The starting design is a nanobody (VHH) of 126 residues, and its modelled complex leaves open where it sits on the target, a DUF3606 domain-containing protein.

Target sequence: MKDPIVRRVPADLSRIEISEQWQITFWMLTLHTTQDRLVRAVREAGPETESVRSWLDANPPARPPRD

Starting design: QVQLQESGGGLVQAGGSLRLSCAASERLSLNYAVGWFRQGPGKEREFAAAILWVASTTYYADSVKGRFTISRDNDKNTVYLQMNSLKPDDTAVYYCAALDILKSFKVRNPNAYAYWGQGTQVTVSS

All structures here, and the effect of every edit, come from computation rather than measurement. Residues are numbered sequentially along each chain, not by an antibody scheme. Each variant is made from the working design, meaning the best so far, and compared with it.

Where L30I is made, the binder's predicted affinity is roughly preserved. The edit moves a branch in a hydrophobic CDR1 side chain without changing its size. Neither version is placed reliably on the target, so no contacts can be compared, and the working design keeps Leu30.

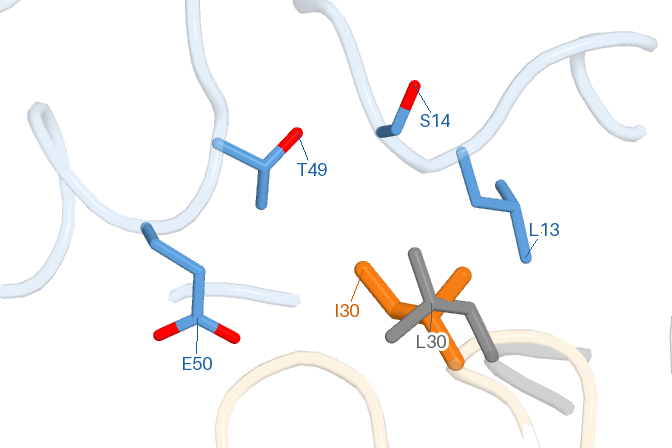
L30I with target Leu13, Ser14, Thr49 and Glu50, showing the old side chain in gray, the new one in orange and the target's residues in blue. These views use one predicted model apiece and draw its polar contacts as dashes; some don't hold up in repeat predictions, and the text doesn't count them.

Benchmarked against the working design, the N31D+L52I variant ranks lower for predicted binding. It adds a negative charge to CDR1 and a beta-branched side chain to CDR2. The binder's position remains uncertain, so contacts cannot say which edit does the harm, and both are dropped.

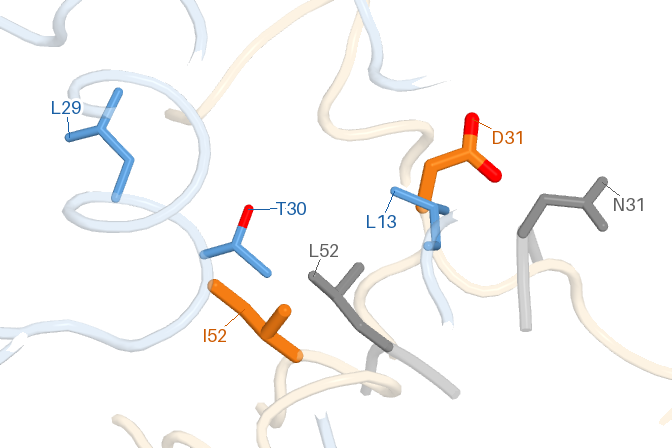
N31D+L52I, drawn with target Leu13, Leu29 and Thr30.

With L52P+F105L, the binder is expected to grip the target worse. Proline constrains the CDR2 backbone and removes an amide hydrogen, while leucine replaces an aromatic ring in CDR3. Either could matter, but there is no dependable interface to inspect. Neither edit is kept.

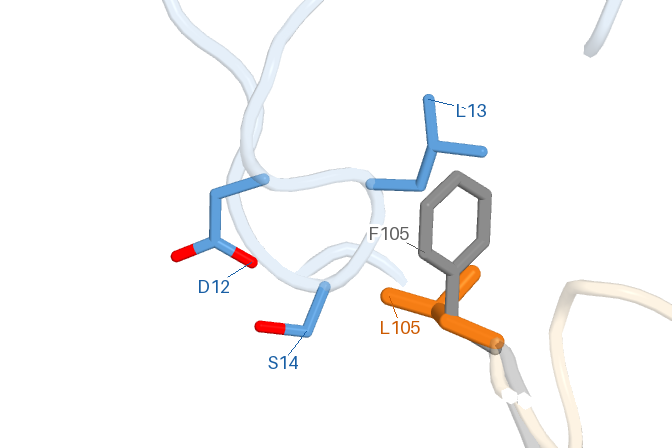
F105L with target Asp12, Leu13 and Ser14, the old binder laid onto the new pose.

As a result of I101L+L102A, predicted affinity is lost. These neighbouring CDR3 residues stay nonpolar, though position 102 gives up most of its side chain. Without a settled binding mode the loss goes unexplained, and the variant is set aside.

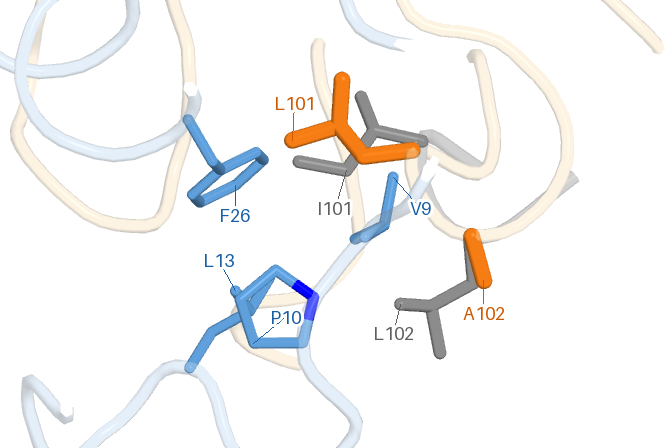
I101L+L102A, shown with target Val9, Pro10, Leu13 and Phe26.

Where L30P+A55Y is made, modelled affinity falls. CDR1 receives a rigid proline, and a methyl group in CDR2 becomes a large aromatic side chain. The binder still finds no definite site and the two effects cannot be separated, so neither edit goes forward.

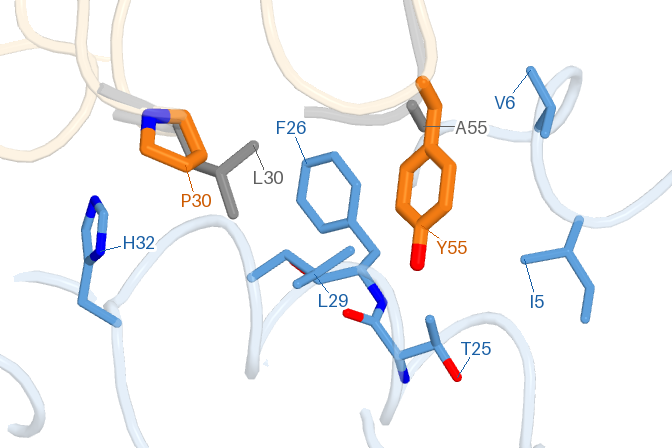
L30P+A55Y with target Ile5, Val6, Thr25, Phe26, Leu29 and His32, the old binder laid onto the new pose.

Against the working design, the A55D+L102W variant ranks lower for computed binding. It places a carboxylate in CDR2 and a bulky indole in CDR3. The complex is again too uncertain to supply a reason, and the starting sequence remains the working design.

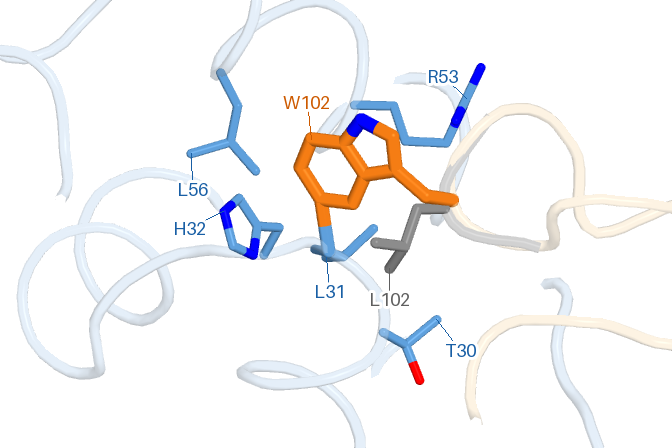
L102W with target Thr30, Leu31, His32, Arg53 and Leu56, the old binder laid onto the new pose.

With T57K+F105V, the binder's predicted grip is weaker. A short hydroxyl-bearing residue in CDR2 becomes long and positively charged, and a ring in CDR3 gives way to a small branched group. No trustworthy contacts account for the result, and both edits are discarded.

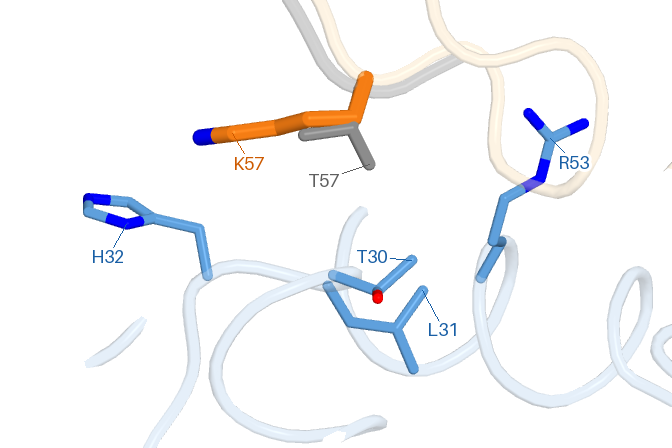
T57K, drawn with target Thr30, Leu31, His32 and Arg53.

As a result of L102R+R108Y, predicted affinity is gained. The binder now takes a well-defined position, with both edited CDR3 residues at the interface. Its Arg102 rests against target Val9, while its Tyr108 lies along target Met1, Lys2 and Asp3 and hydrogen bonds to Asp3 through the binder backbone. Removing a positive charge near target Lys2 may help, as may arginine's long reach at 102, but this variant cannot credit either edit alone. Both enter the working design.

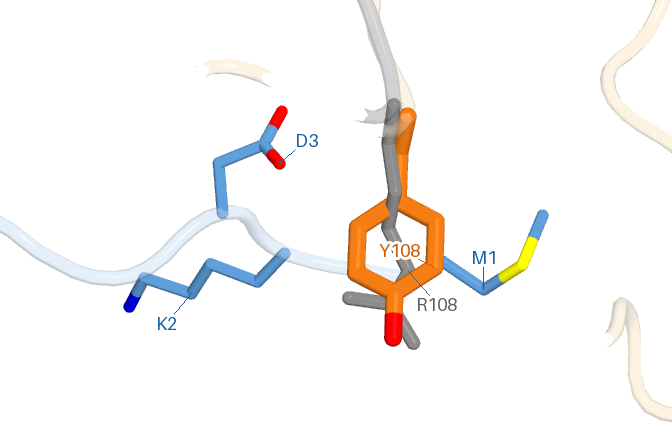
R108Y, shown with target Met1, Lys2 and Asp3.

Where L30I+A55Y is made, predicted affinity drops steeply. In the working design, binder Leu30 sits against target Leu13 and Ser14, and binder Ala55 just grazes Leu31, Thr49 and Arg53 on the target's helices. The variant loses its defined placement. Crowding by tyrosine is a plausible cause, although L30I could also matter now that this position has contacts to lose. Neither edit is kept.

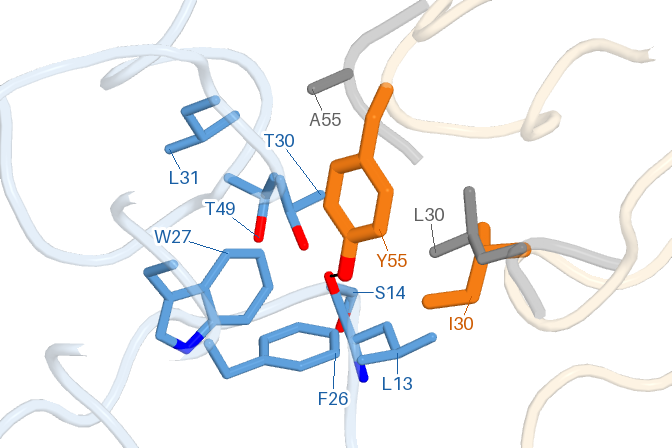
L30I+A55Y with target Leu13, Ser14, Phe26, Trp27, Thr30, Leu31 and Thr49.

Compared with the working design, the A55L variant ranks far lower for predicted binding. Alanine's light contact with target Leu31, Thr49 and Arg53 might look like room to fill, yet leucine alone is enough to unsettle the whole complex. The likely reading is that CDR2 has little space here, which agrees with the losses in the variants carrying tyrosine or aspartate at this position. Binder Ala55 stays.

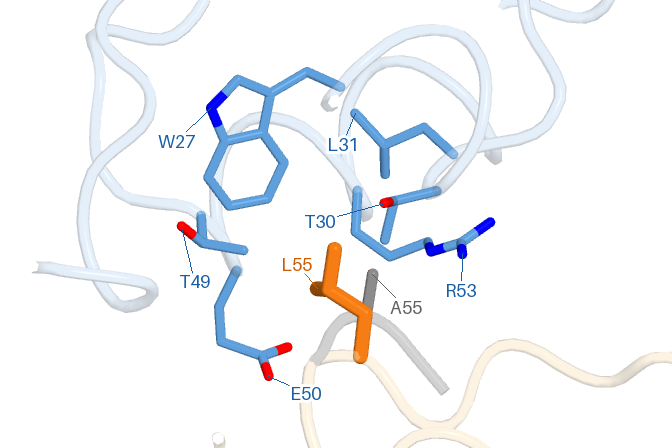
A55L among target Trp27, Thr30, Leu31, Thr49, Glu50 and Arg53.

With L30Y+N31V, the binder is modelled to grip the target far worse. Beforehand, its Leu30 meets the target loop at Leu13 and Ser14, and its Asn31 brushes Leu13. Afterwards no clear arrangement survives. The ring may be too large for that contact, or valine may alter the shape of CDR1. The pair is dropped.

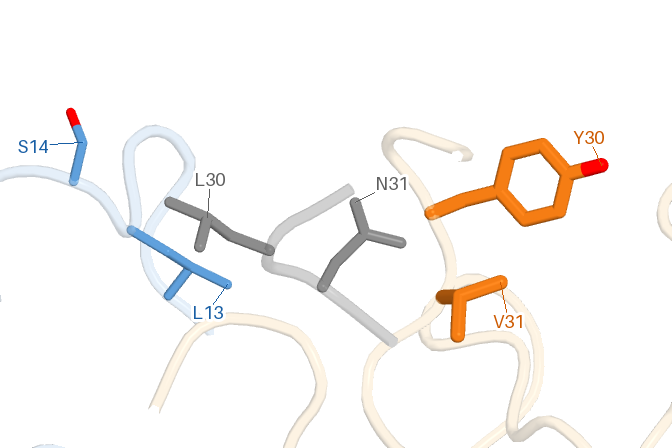
L30Y+N31V with target Leu13 and Ser14, the variant laid onto the earlier design's pose.

As a result of Y108G, predicted affinity is neither appreciably gained nor lost. Glycine gives up the ring's packing against target Met1, Lys2 and Asp3 but retains the backbone hydrogen bond to Asp3. Elsewhere, binder Ala55 gains contact with target Arg53, binder Tyr59 takes over from Ala61 against target Met1, and binder Phe105 leaves target Phe26. This suggests that the main chain matters more than the ring at 108, or that the shifts compensate. The working design keeps Tyr108.

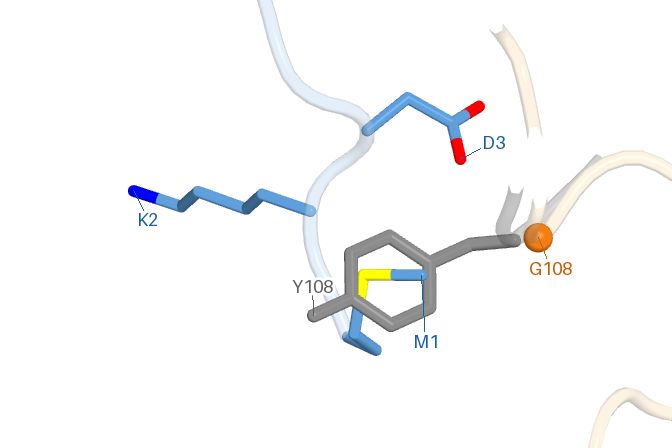
Y108G, drawn with target Met1, Lys2 and Asp3.

Where L52A is made, computed affinity declines. Binder Leu52 only skims target Thr30, yet with alanine the binder's placement becomes unreliable. So faint a contact hardly explains the loss, and the leucine may instead support the shape of CDR2. That would fit the earlier variants containing isoleucine or proline here, and the leucine is retained.

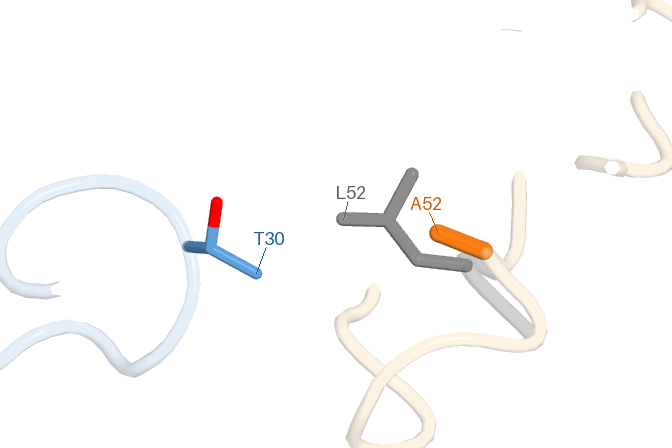
L52A, shown with target Thr30.

Benchmarked against the working design, the F105Y variant ranks far higher for predicted binding. In CDR3, Phe105 lies against target Pro4, Val6 and Phe26. Tyrosine keeps Val6 and Phe26, trades Pro4 for Leu29 and forms a hydrogen bond to target Thr30, while binder Ala55 settles against target Arg53. The only chemical addition is a hydroxyl, which probably anchors the ring by finding a polar partner at the edge of a hydrophobic patch. The edit joins the working design.

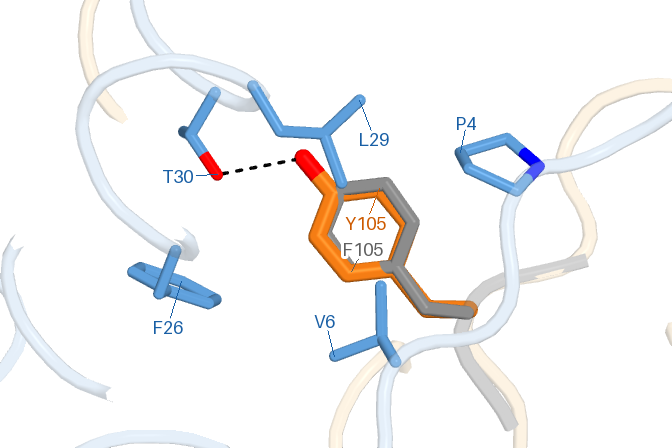
F105Y among target Pro4, Val6, Phe26, Leu29 and Thr30.

With L30I+T57H, the expected grip on the target is far weaker. Binder Ile30 touches target Leu13 and Ser14 just as leucine does. In CDR2, however, Thr57 hydrogen bonds to the backbone of target Thr30 and presses against Thr30 and His32, whereas histidine keeps only the His32 contact. Binder Ala55 also parts from target Arg53, and binder Tyr59 from target His32. These losses point to the larger ring displacing CDR2, though T57H is not tested alone. Both edits are rejected.

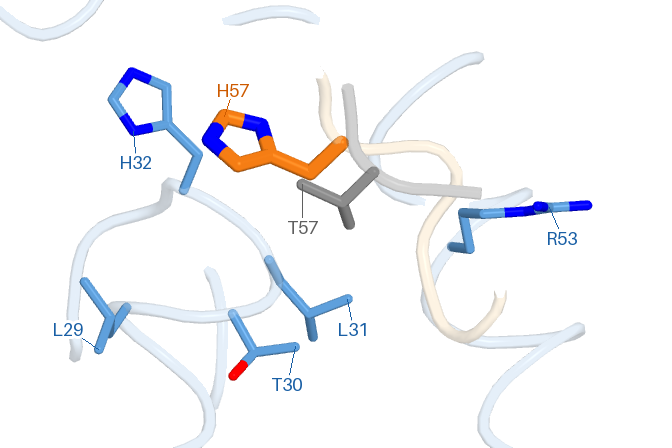
T57H with target Leu29, Thr30, Leu31, His32 and Arg53.

As a result of Y105L+N109D, much predicted affinity is lost. Binder Tyr105 had engaged target Val6, Phe26, Leu29 and Thr30, and the backbone of binder Asn109 had bonded to target Asp3, but the variant has no convincing position. Leucine cannot supply tyrosine's hydrogen bond, and the new aspartate may repel target Asp3. Either CDR3 edit could be responsible, and neither is kept.

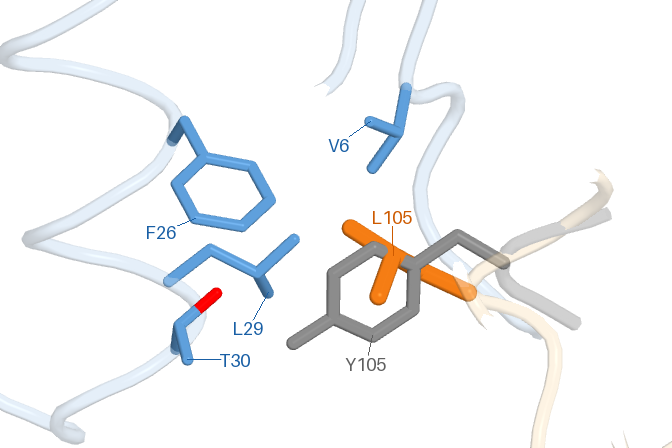
Y105L with target Val6, Phe26, Leu29 and Thr30, the variant laid onto the earlier design's pose.

Where N31S+W53Q is made, predicted affinity climbs. Serine in CDR1 brushes target Leu13 as lightly as asparagine does, and neither tryptophan nor glutamine at CDR2 position 53 makes a lasting contact. The visible gain is in CDR3, where Arg102 adds a hydrogen bond to the backbone of target Pro10. The edited residues' own contacts do not explain the improvement, which may come from how the loops settle. Both edits pass into the working design.

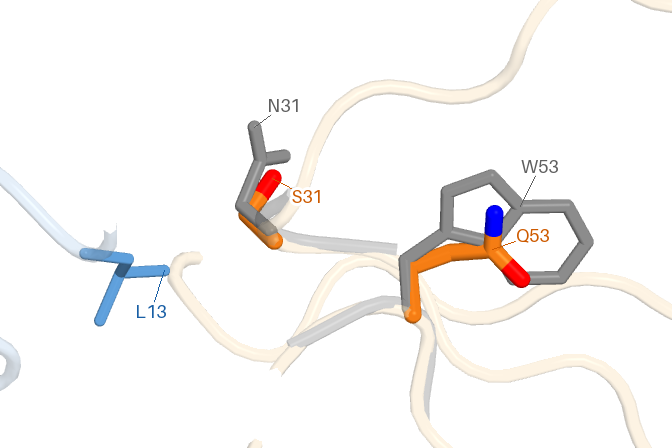
N31S+W53Q, drawn with target Leu13.

Set against the working design, the S31K+R102K variant ranks about equally for predicted binding. Binder position 31 still only grazes target Leu13. Binder Arg102 lies against target Val9 and Ala11 and bonds to the backbone of Pro10 and Ala11, whereas lysine lies against Val9 and Leu13 and keeps the bond to Ala11. Either long, positive side chain seems able to serve this target loop. The working design is unchanged.

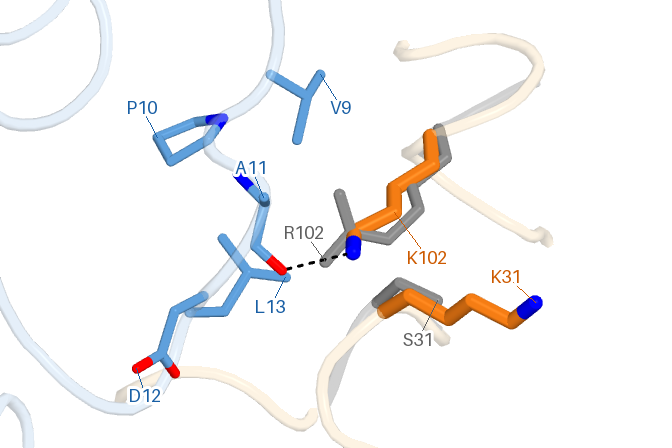
S31K+R102K with target Val9, Pro10, Ala11, Asp12 and Leu13.

The best design overall carries N31S+W53Q+L102R+F105Y+R108Y. It ranks far above the starting design for predicted binding, and its interface is modelled with confidence.

Final design: QVQLQESGGGLVQAGGSLRLSCAASERLSLSYAVGWFRQGPGKEREFAAAILQVASTTYYADSVKGRFTISRDNDKNTVYLQMNSLKPDDTAVYYCAALDIRKSYKVYNPNAYAYWGQGTQVTVSS

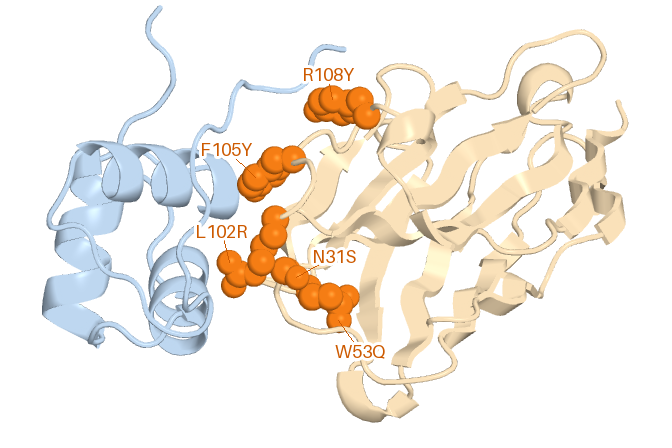
The whole final complex, with the target in pale blue, the binder in pale orange and the side chains that differ from the start as orange spheres.

The predictions favor a binder whose CDR3 spans the target's N-terminal stretch and the helix bearing Phe26 and Thr30. The clearest preference is for tyrosine at binder position 105, with its ring against target Val6, Phe26 and Leu29 and its hydroxyl bonded to Thr30. Binder Ile101 adds hydrophobic contact with target Phe26. Position 102 appears to suit a long, positive hydrogen bond donor, arginine or lysine, that reaches the target backbone around Ala11. Binder Val107, Tyr108 and Asn109 hold target Asp3 through their main chain, and the side chain at 108 looks dispensable. Binder Lys106 also rests against target Asp3, while framework residues Phe47 and Ala61 meet target Met1.

In CDR2, the predictions favor leucine at 52, a small alanine at 55 beside target Arg53, and a compact threonine at 57 bonded to the backbone of target Thr30. Around these, binder Val54 meets target Trp27 and binder Tyr59 meets target His32. In CDR1, Leu30 covers target Leu13 and Ser14. Binder Ser31 and Gln53 are favored as a pair despite having little direct contact. The changes to avoid are added bulk at 55 and truncation at 52 and, on the weaker evidence of paired edits, larger residues at 57, aliphatic residues at 105, a ring at 30 and a negative charge at 109.